# Substitutions in an antibody Fv against minor tail protein

Target, minor tail protein: MSLRTFKQDPDAVLDYTLNWASWLAPGDTITSATATVSPSGGLTVGTVSNTVDAVTVWVQAGTAGNKYDVTVHVITNGGREDDRTFTVEIKEM

Starting Fv, numbered sequentially along each of its heavy and light chains: VH: EVQLVESGGGLVQPGGSLRLSCAASGFAFSYYFMNWVRQAPGKGLEWVGEIRSKLFRSTTHYAESVKGRFTISRDDSKNSLYLQMNSLKTEDTAVYYCAREGNEHYVPKEFYQPEAPWGQGTTVTVSS VL: DIVMTQTPLSLSVTPGQPASISCKSSQSFLKDYILKSFNWVLQKPGQSPQRLIYEVSKRDSGVPDRFSGSGSGTDFTLKISRVEAEDVGVYYCMQTYDDLTFGQGTKLEIK

This is the structural model for those sequences.
């Protein structure tokens, strides 16, 4: 499945929602989600929250001209784990 | 059946303005990103810009060649996408297509469709 | 910006013969989540563009198995094992990772 680059202004605070429904086994649900950023020290991950099948990540800051990979990690009720990465490019908009 | 139908093309003088529409049907329009892509006569495809879904706050992003002159908007209650074109140049002469963008990551499962439909296009001619 | 460069720009093929179209990107598509953003689009005469191949090698619904895609890094290839009259049109490579950018197109004609 393809993930993409999202462009964002350095002054913006935006939320990004990723859906896991097609990956989840029948009856399985997301029980926790975390997010990390690479490279560190620029882009800030704020609140990370989940529903039974989706994760929302709040993202702010970062240096104009830089790209940051945001990796979302989920753990499910059935004990499965998965990582997905999208890119945020900070750009004066 | 999924359909995208562009309209609003026509002949306009350089410096003029024109507004294109794209009417969507057969899918949950508000959950999808939408793109405008154009094709000059006898040339290849060129991306114009995008508008994200409602869940992604309907934010927009443009190709440098049109930034500041073109504005993309959407009206989810009317299942409609718009392209407002101002300060038109002869280089803007093209067929304009709308295209649906979405995948399993960004569209909730109950509304997800795997197809990548394009409209039929609408022709814009910018000439004296 | 990611620049996509196609070769050849024009291709004339005898029916039943193979065809091959190359696309070279200005940036490497080595990471799995970036690589899967590579697609092929076909525009038949008088028609709108339509997606043919997604995620490098996956055929879209209704696309015959004589079409195959491959590649990684900067080099991608679309192959048609046996060209048929219905295959005429312009083929574009396209990436969706960073905006949408297209190759210049390769016009396929029947000899």
């Amino acid at each position: 499945m393809s993930l993409r680059t999202f462009k964002q202004d350095p002054d913006a605070v935006l939320d990004y929602t990723l859906n896991w429904a097609s990956w989840l086994a029948p009856g399985d649900t997301i029980t926790s989600a975390t997010a990390t950023v690479s490279p560190s020290g620029g882009l800030t991950v704020g609140t990370v929250s989940n529903t039974v099948d989706a994760v929302t990540v709040w993202v702010q800051a970062g240096t104009a001209g830089n790209k940051y990979d945001v990796t979302v990690h989920v753990i499910t009720n059935g004990g499965r784990e998965d990582d997905r990465t999208f890119t945020v490019e900070i750009k004066e908009m | 059946e999924v359909q995208l139908v562009e309209s609003g093309g026509g002949l306009v003088q350089p410096g003029g303005s024109l507004r294109l529409s794209c009417a969507a049907s057969g899918f949950a329009f508000s959950y999808y990103f939408m793109n405008w892509v154009r094709q000059a006569p006898g040339k290849g495809l060129e991306w114009v810009g995008e508008i994200r879904s409602k869940l992604f706050r309907s934010t927009t992003h443009y190709a440098e060649s049109v930034k500041g002159r073109f504005t993309i908007s959407r009206d989810d209650s009317k299942n409609s996408l718009y392209l407002q074109m101002n300060s038109l140049k002869t280089e803007d002469t093209a067929v304009y297509y709308c295209a649906r963008e979405g995948n399993e990551h960004y569209v909730p499962k109950e509304f997800y469709q795997p197809e990548a439909p394009w409209g039929q296009g609408t022709t814009v001619t910018v000439s004296s | 910006d990611i620049v996509m460069t196609q070769t050849p720009l024009s291709l004339s093929v005898t029916p039943g013969q193979p065809a091959s179209i190359s696309c070279k990107s200005s940036q490497s598509f080595l990471k799995d989540y970036i690589l899967k953003s590579f697609n092929w689009v076909l525009q038949k005469p008088g028609q709108s563009p339509q997606r043919l191949i997604y995620e490098v090698s996956k055929r879209d619904s209704g696309v015959p198995d004589r079409f195959s895609g491959s590649g990684s890094g900067t080099d991608f290839t679309l192959k048609i094992s046996r060209v048929e009259a219905e295959d005429v049109g312009v083929y574009y490579c396209m990436q969706t990772y960073d905006d949408l950018t297209f190759g210049q197109g390769t016009k396929l004609e029947i000899k």

None of these binders was made or assayed, so every structure and every effect on binding is a prediction.

## Trial 1: heavy H105F

For heavy H105F, the model expects binding to fall relative to the starting design. In CDR-H3, the histidine lies against target M1, L3 and R84, hydrogen bonds to R84, and pairs its backbone with that of target N19. Phenylalanine keeps the backbone pairing but loses the M1 contact and the bond to R84. Its larger, rigid ring may fit this site less well.

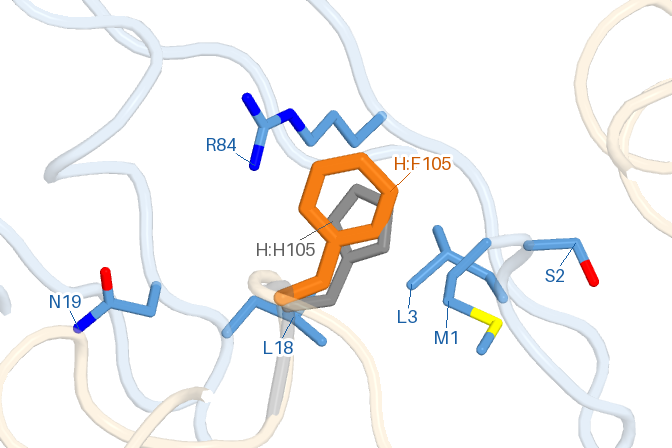
Heavy H105F near target M1, L3, N19 and R84, with the old side chain in gray, the new one in orange and the target in blue. In every panel, a dashed line is a polar contact in that particular model; some don't hold up in repeat predictions, and the text doesn't count them.

## Trial 2: light E55K

Introduced into the binder, light E55K gives a lower predicted affinity. The CDR-L2 glutamate accepts a hydrogen bond from the backbone of target M1, whereas lysine, which cannot accept one, finds no lasting partner. Heavy E104 also loses its contacts with target M1 and S22, so the charge reversal may unsettle more than its own position.

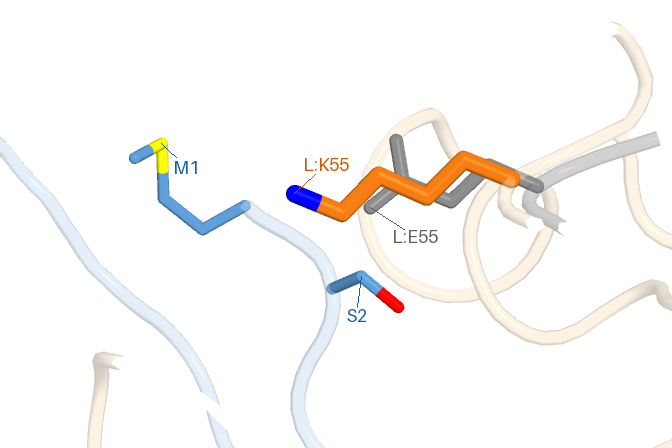
Light E55K beside target M1 and S2.

## Trial 3: light D98Q

Predicted affinity for the target after light D98Q is reduced. The CDR-L3 aspartate forms salt bridges with target K7 and K67, although it also sits near the negative charge of target E89. Glutamine removes that repulsion but offers only a hydrogen bond to K67, apparently too little to repay the lost salt bridges.

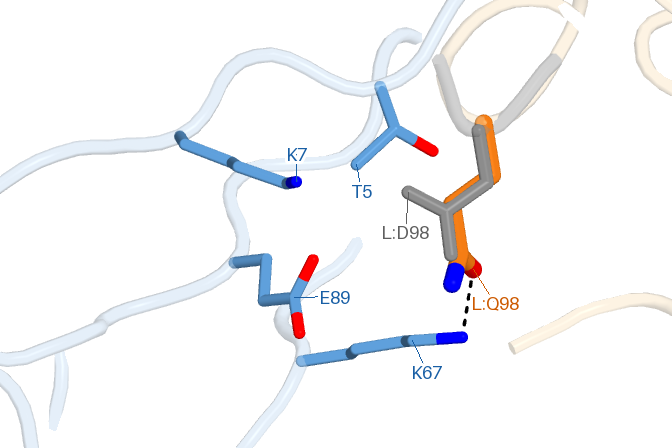
Light D98Q among target T5, K7, K67 and E89.

## Trial 4: heavy E50V, H105Q and P108A

With heavy E50V, H105Q and P108A together, the model expects binding to fall sharply. Valine removes the CDR-H2 charge that pairs with target R4, glutamine replaces the histidine beside target L3 and R84, and alanine replaces a CDR-H3 proline that grazes target N19. The variant cannot be placed reliably on the target, so its contacts are unknown, and no single substitution can be blamed.

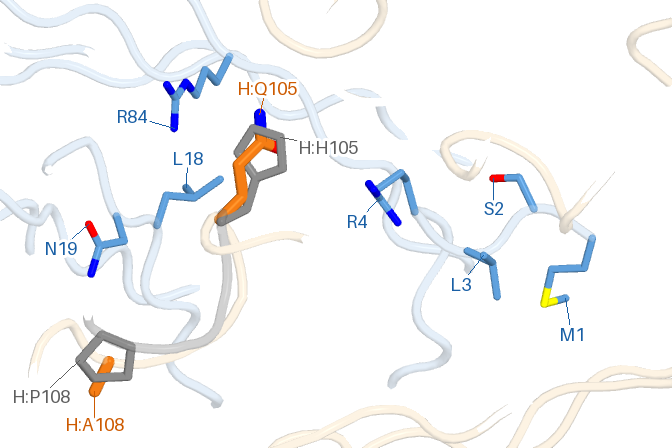
Heavy H105Q and P108A near target L3, R4, N19 and R84.

## Trial 5: heavy Q113N, light K36N and light S37A

Introduced together, heavy Q113N, light K36N and light S37A improve the predicted affinity. In CDR-L1, light K36 rests on target M1 and S2 and light S37 brushes S2, but neither replacement holds a steady contact. Heavy position 113, in CDR-H3, has none before or after.

Elsewhere, light D98 settles against target T5 and heavy R52 is no longer close to the like charge of target R4, while heavy N103 and E104 lose contacts with target S2 and M1, respectively. Reduced repulsion may help, but the contacts do not clearly explain the gain. All three substitutions are carried forward in the best design so far.

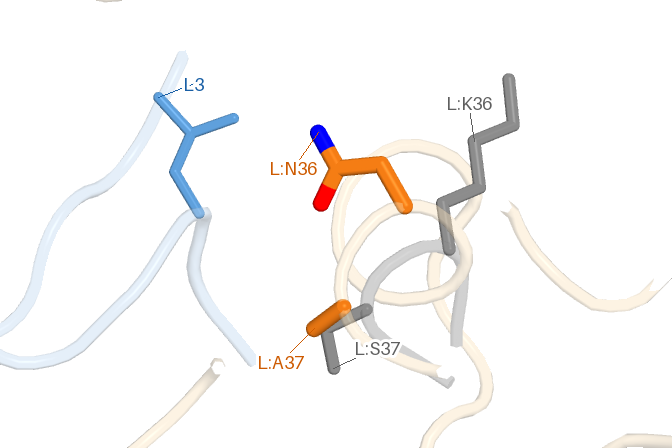
Light K36N and S37A near target L3, with the old binder laid onto the new pose.

## Trial 6: light Y33W and T96W

Computed affinity after light Y33W and T96W is lower than that of the best design so far. In CDR-L1, light Y33 only skims target L3, and its replacement leans on target S2. Light position 96, in CDR-L3, stays at the fringe of target R4. A salt bridge between heavy E64 and target K91 disappears. The added bulk may be hard to accommodate, though these modest contact changes leave the cause open.

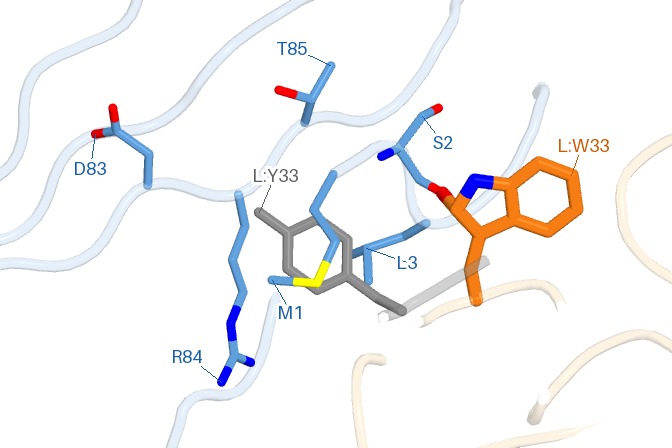
Light Y33W near target M1, S2, L3 and T85.

## Trial 7: heavy H105F, heavy P108N and light K31L

For heavy H105F, heavy P108N and light K31L, the model expects a large fall in binding. Beforehand, heavy H105 engages target L3, N19 and R84, heavy P108 just reaches N19, and light K31 in CDR-L1 has no stable partner. No dependable bound structure emerges for the variant. Heavy H105F is unfavorable alone in the starting design, and losing the proline may also loosen CDR-H3, but the effects cannot be separated.

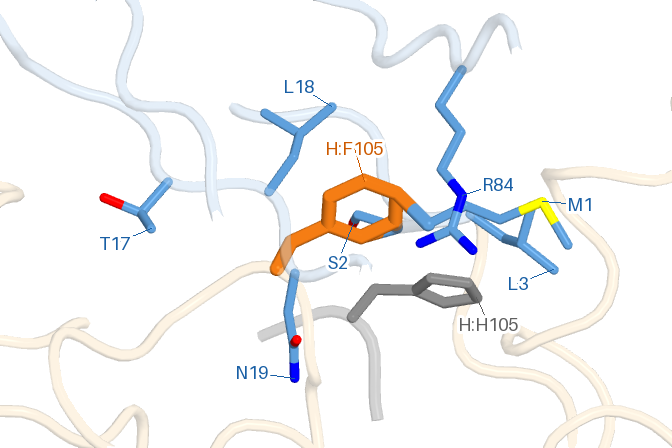
Heavy H105F near target L3, L18, N19 and R84.

## Trial 8: heavy R52L

Placed in CDR-H2, heavy R52L gives an improved predicted affinity. Arginine lies against target F6 and hydrogen bonds to the backbone of target K7, while leucine keeps only the F6 contact. Heavy R57 gains a hydrogen bond to the backbone of target D15 and heavy E104 gains one to target S22, although heavy E64 loses its salt bridge with target K91.

A compact hydrophobic side chain plausibly suits the F6 ring, and it avoids placing a positive charge in the neighborhood of target R4 and K7. The substitution joins the best design so far.

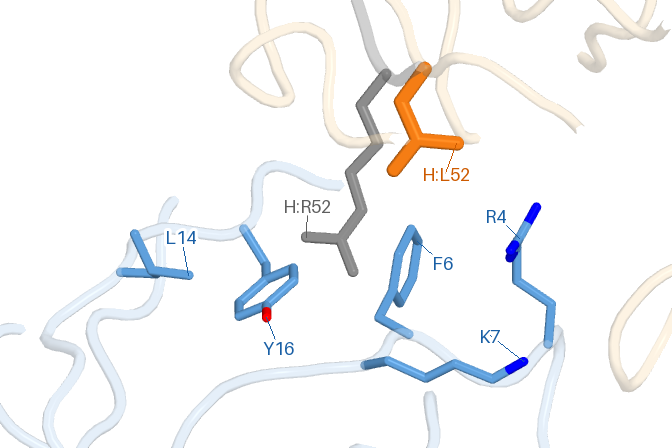
Heavy R52L with target R4, F6, K7, L14 and Y16.

## Trial 9: heavy E104D

Predicted affinity after heavy E104D is greatly reduced. The CDR-H3 glutamate hydrogen bonds to target S22, whereas aspartate, one methylene shorter, makes no persistent contact. The binder shifts, and neighboring heavy H105 loses its packing on target L3 and its backbone bond to target N19. New contacts, including those of light K31 and Y33 with target D69, do not compensate. Since the charge is unchanged, reach seems to matter here.

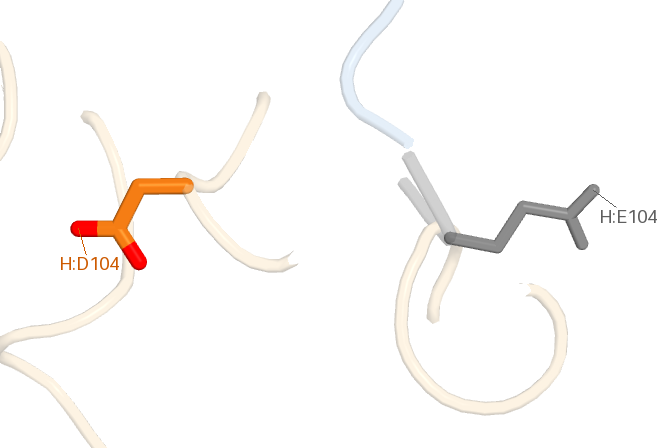
Heavy E104D, with the old binder laid onto the new pose and no target residue near enough to draw.

## Trial 10: heavy F56M and light L35F

With heavy F56M and light L35F, the model expects binding to weaken. The CDR-H2 phenylalanine touches target F6 and Y16, but methionine retains only Y16. In CDR-L1, light L35 rests on target M1, a contact that phenylalanine fails to keep. Each substitution gives up hydrophobic packing, and either could account for the decline.

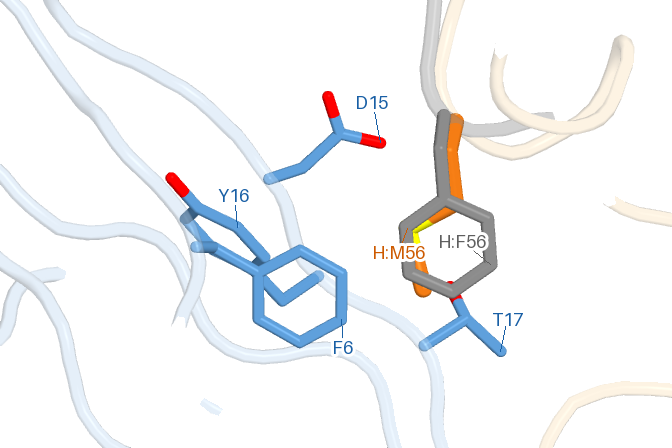
Heavy F56M beside target F6, D15, Y16 and T17.

## Trial 11: heavy H105M

Introduced into the binder, heavy H105M leaves predicted affinity about the same. Methionine preserves the backbone bond to target N19 and the packing on target R84, trades target L3 for L18, and loses the hydrogen bond to R84. Heavy F33, light Y33 and light N36 pick up contacts with target R4, L3 and S2, respectively.

The histidine's side-chain hydrogen bond therefore appears replaceable, and a flexible chain may adapt where phenylalanine does not. The best design so far keeps histidine.

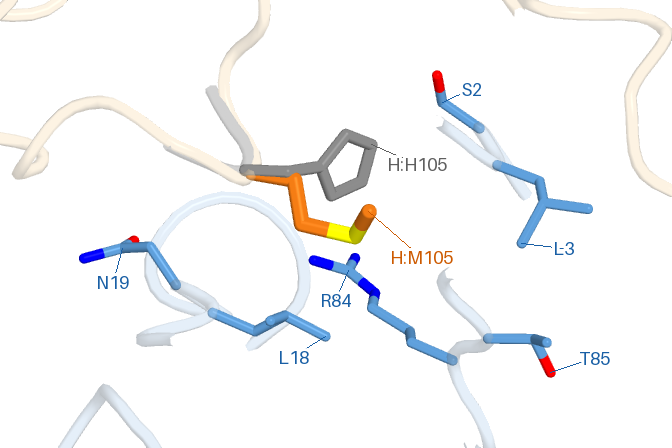
Heavy H105M near target L3, L18, N19 and R84.

## Trial 12: heavy E101R and light N36Q

Modelled affinity after heavy E101R and light N36Q is much lower. Heavy E101 in CDR-H3 forms a salt bridge with target R4, and arginine puts a positive charge beside that same residue. At light position 36, a glancing contact with target L3 gives way to packing on target M1. The bond from heavy E104 to target S22 is also lost. Turning attraction into repulsion is the likeliest cause, although the trial does not isolate it.

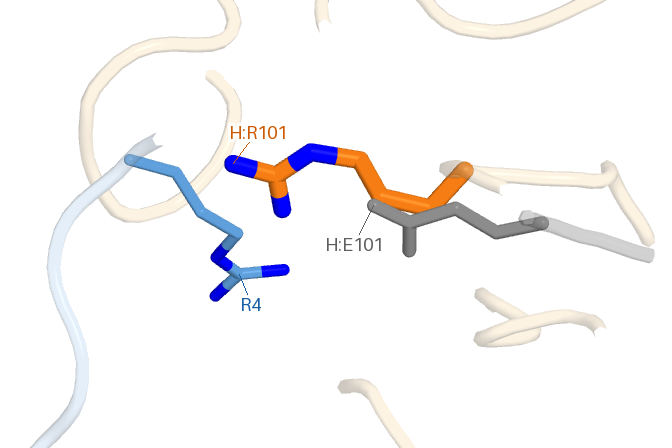
Heavy E101R beside target R4.

## Trial 13: heavy E50W and light Y97H

For heavy E50W and light Y97H, the model expects binding to drop steeply. Tryptophan lies against target R4 but cannot reproduce the glutamate's salt bridge. In CDR-L3, histidine keeps the tyrosine's backbone pairing with target T5 and hydrogen bonds to target S2, but gives up the R4 packing and a hydrogen bond to target T87. Both substitutions alter the surroundings of R4, which may explain the size of the loss.

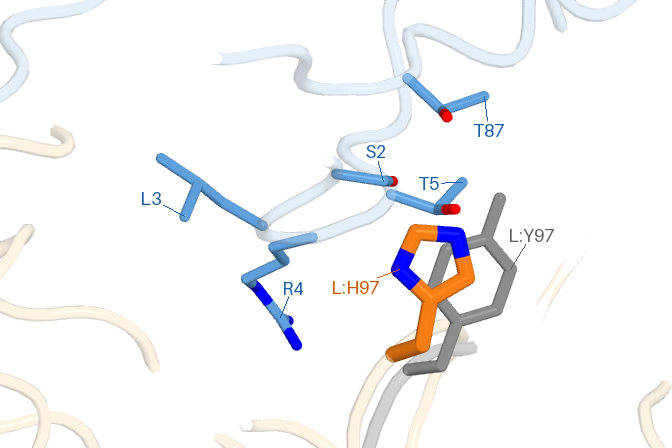
Light Y97H among target S2, R4, T5 and T87.

## Trial 14: heavy H105E, heavy Y106D and light Y97R

In combination, heavy H105E, heavy Y106D and light Y97R severely compromise predicted affinity. Heavy Y106 in CDR-H3 nestles against target R4, F6 and L18, whereas aspartate scarcely reaches target L3. Heavy E105 touches target N19 without the former backbone bond. Light R97 stays paired with target T5, but loses target R4 and T87 and approaches the positive charge of target K67. The binder shifts, plausibly because charged groups are poor replacements for rings that supply so much packing.

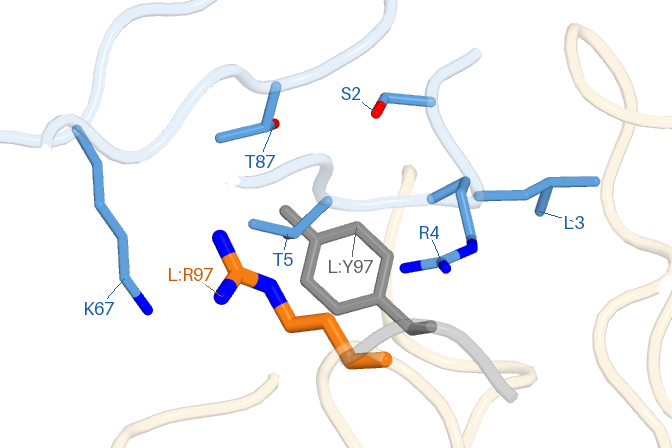
Light Y97R near target R4, T5, K67 and T87.

## Trial 15: heavy G102S and light D98Y

Predicted affinity after heavy G102S and light D98Y is improved. Tyrosine surrenders the aspartate's salt bridges with target K7 and K67. In return, it lies along target T5, K7 and E89 and replaces repulsion from E89 with a hydrogen bond. Unlike the earlier glutamine, it offers a broad surface that may repay the lost charge.

Heavy position 102 has no steady target contact as either residue, but serine could influence the shape of CDR-H3, so the gain belongs to the pair. Both enter the best design so far.

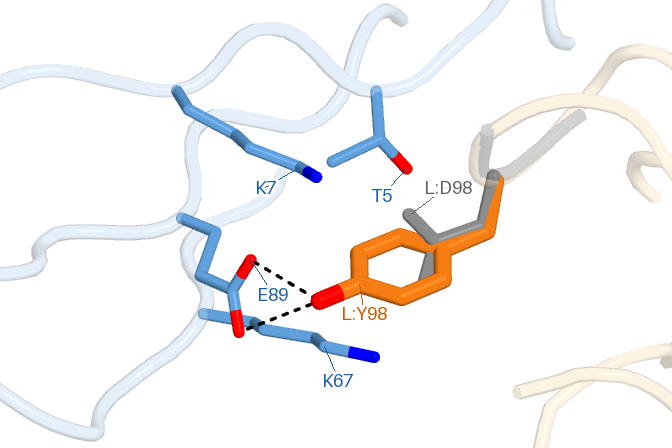
Light D98Y among target T5, K7, K67 and E89.

## Trial 16: heavy E50L and R57Y

With heavy E50L and R57Y, the model expects far weaker binding. Leucine loses the salt bridge to target R4 and hardly contacts it. Nearby in CDR-H2, tyrosine keeps the arginine's packing on target L14, but a hydrogen bond to target D15 replaces the salt bridge and backbone bond. Light Y97 and Y98 lose packing too. The loss of complementary charges probably contributes, with each substitution's share unknown.

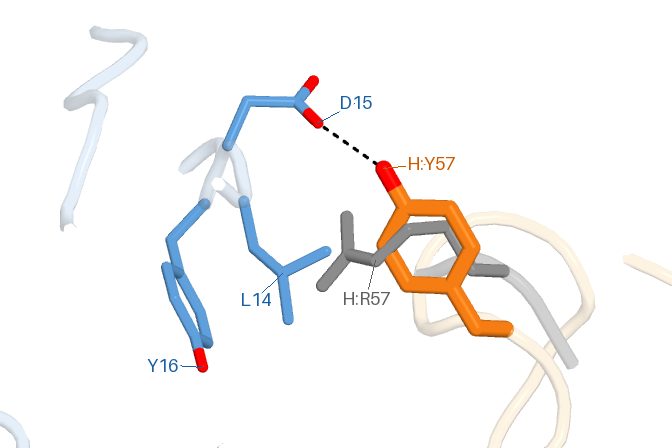
Heavy R57Y beside target L14, D15 and Y16.

## Trial 17: heavy F56I

Introduced alone, heavy F56I gives a greatly reduced predicted affinity. Phenylalanine spans target F6, Y16 and T17, while isoleucine reaches only F6 and Y16. Elsewhere, light Y33 gains a contact with target T85. A flat ring may fit this aromatic patch better than a branched chain, although the small change in contacts does not fully explain so large an effect.

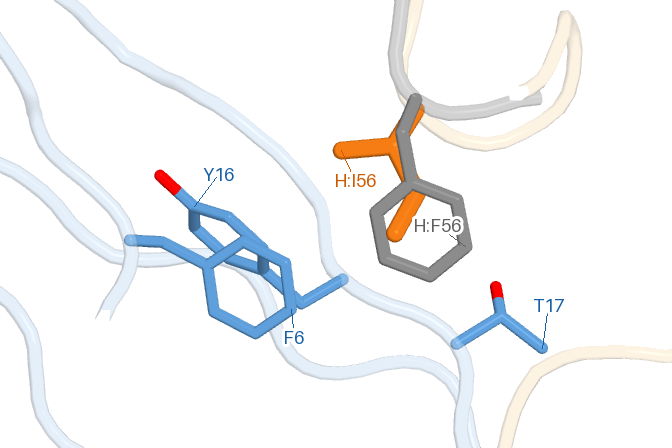
Heavy F56I against target F6, Y16 and T17.

## The design with heavy R52L, G102S and Q113N and light K36N, S37A and D98Y

The best design overall comes from trial 15 and is predicted to bind far better than the starting Fv, with a confidently modelled interface.

Its sequence: VH: EVQLVESGGGLVQPGGSLRLSCAASGFAFSYYFMNWVRQAPGKGLEWVGEILSKLFRSTTHYAESVKGRFTISRDDSKNSLYLQMNSLKTEDTAVYYCARESNEHYVPKEFYNPEAPWGQGTTVTVSS VL: DIVMTQTPLSLSVTPGQPASISCKSSQSFLKDYILNAFNWVLQKPGQSPQRLIYEVSKRDSGVPDRFSGSGSGTDFTLKISRVEAEDVGVYYCMQTYYDLTFGQGTKLEIK

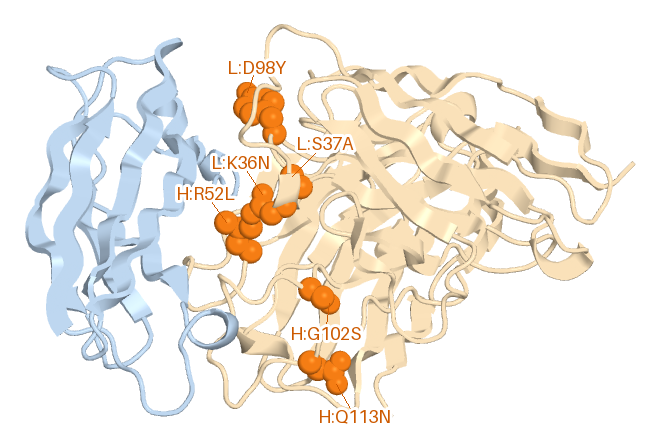
The whole final complex, with the target in pale blue, the binder in pale orange and the side chains that differ from the start as orange spheres.

## What the target asks of a binder

The predictions favor glutamates at heavy 50 and 101 to pair with target R4, with heavy Y106 and light Y97 packed around it, and an arginine at heavy 57 for target D15. These preferences rest on contacts and combined substitutions. Single substitutions give more direct support for leucine over arginine at heavy 52 and for phenylalanine at heavy 56, both against target F6, and for the full length of glutamate at heavy 104, facing target S22.

Heavy 105 pairs its backbone with target N19 and accepts histidine or methionine. At light 98, the favored design has a tyrosine that packs along target T5 and K7 and hydrogen bonds to target E89, accompanied by heavy S102. Light N36, light A37 and heavy N113 are supported only as a group.

The predictions argue against removing or reversing the negative charges around target R4, putting charged residues in place of the central rings, shortening heavy E104 or giving up the ring at heavy 56. They also disfavor phenylalanine at heavy 105, lysine at light 55, and neutralizing light 98 without adding packing in return.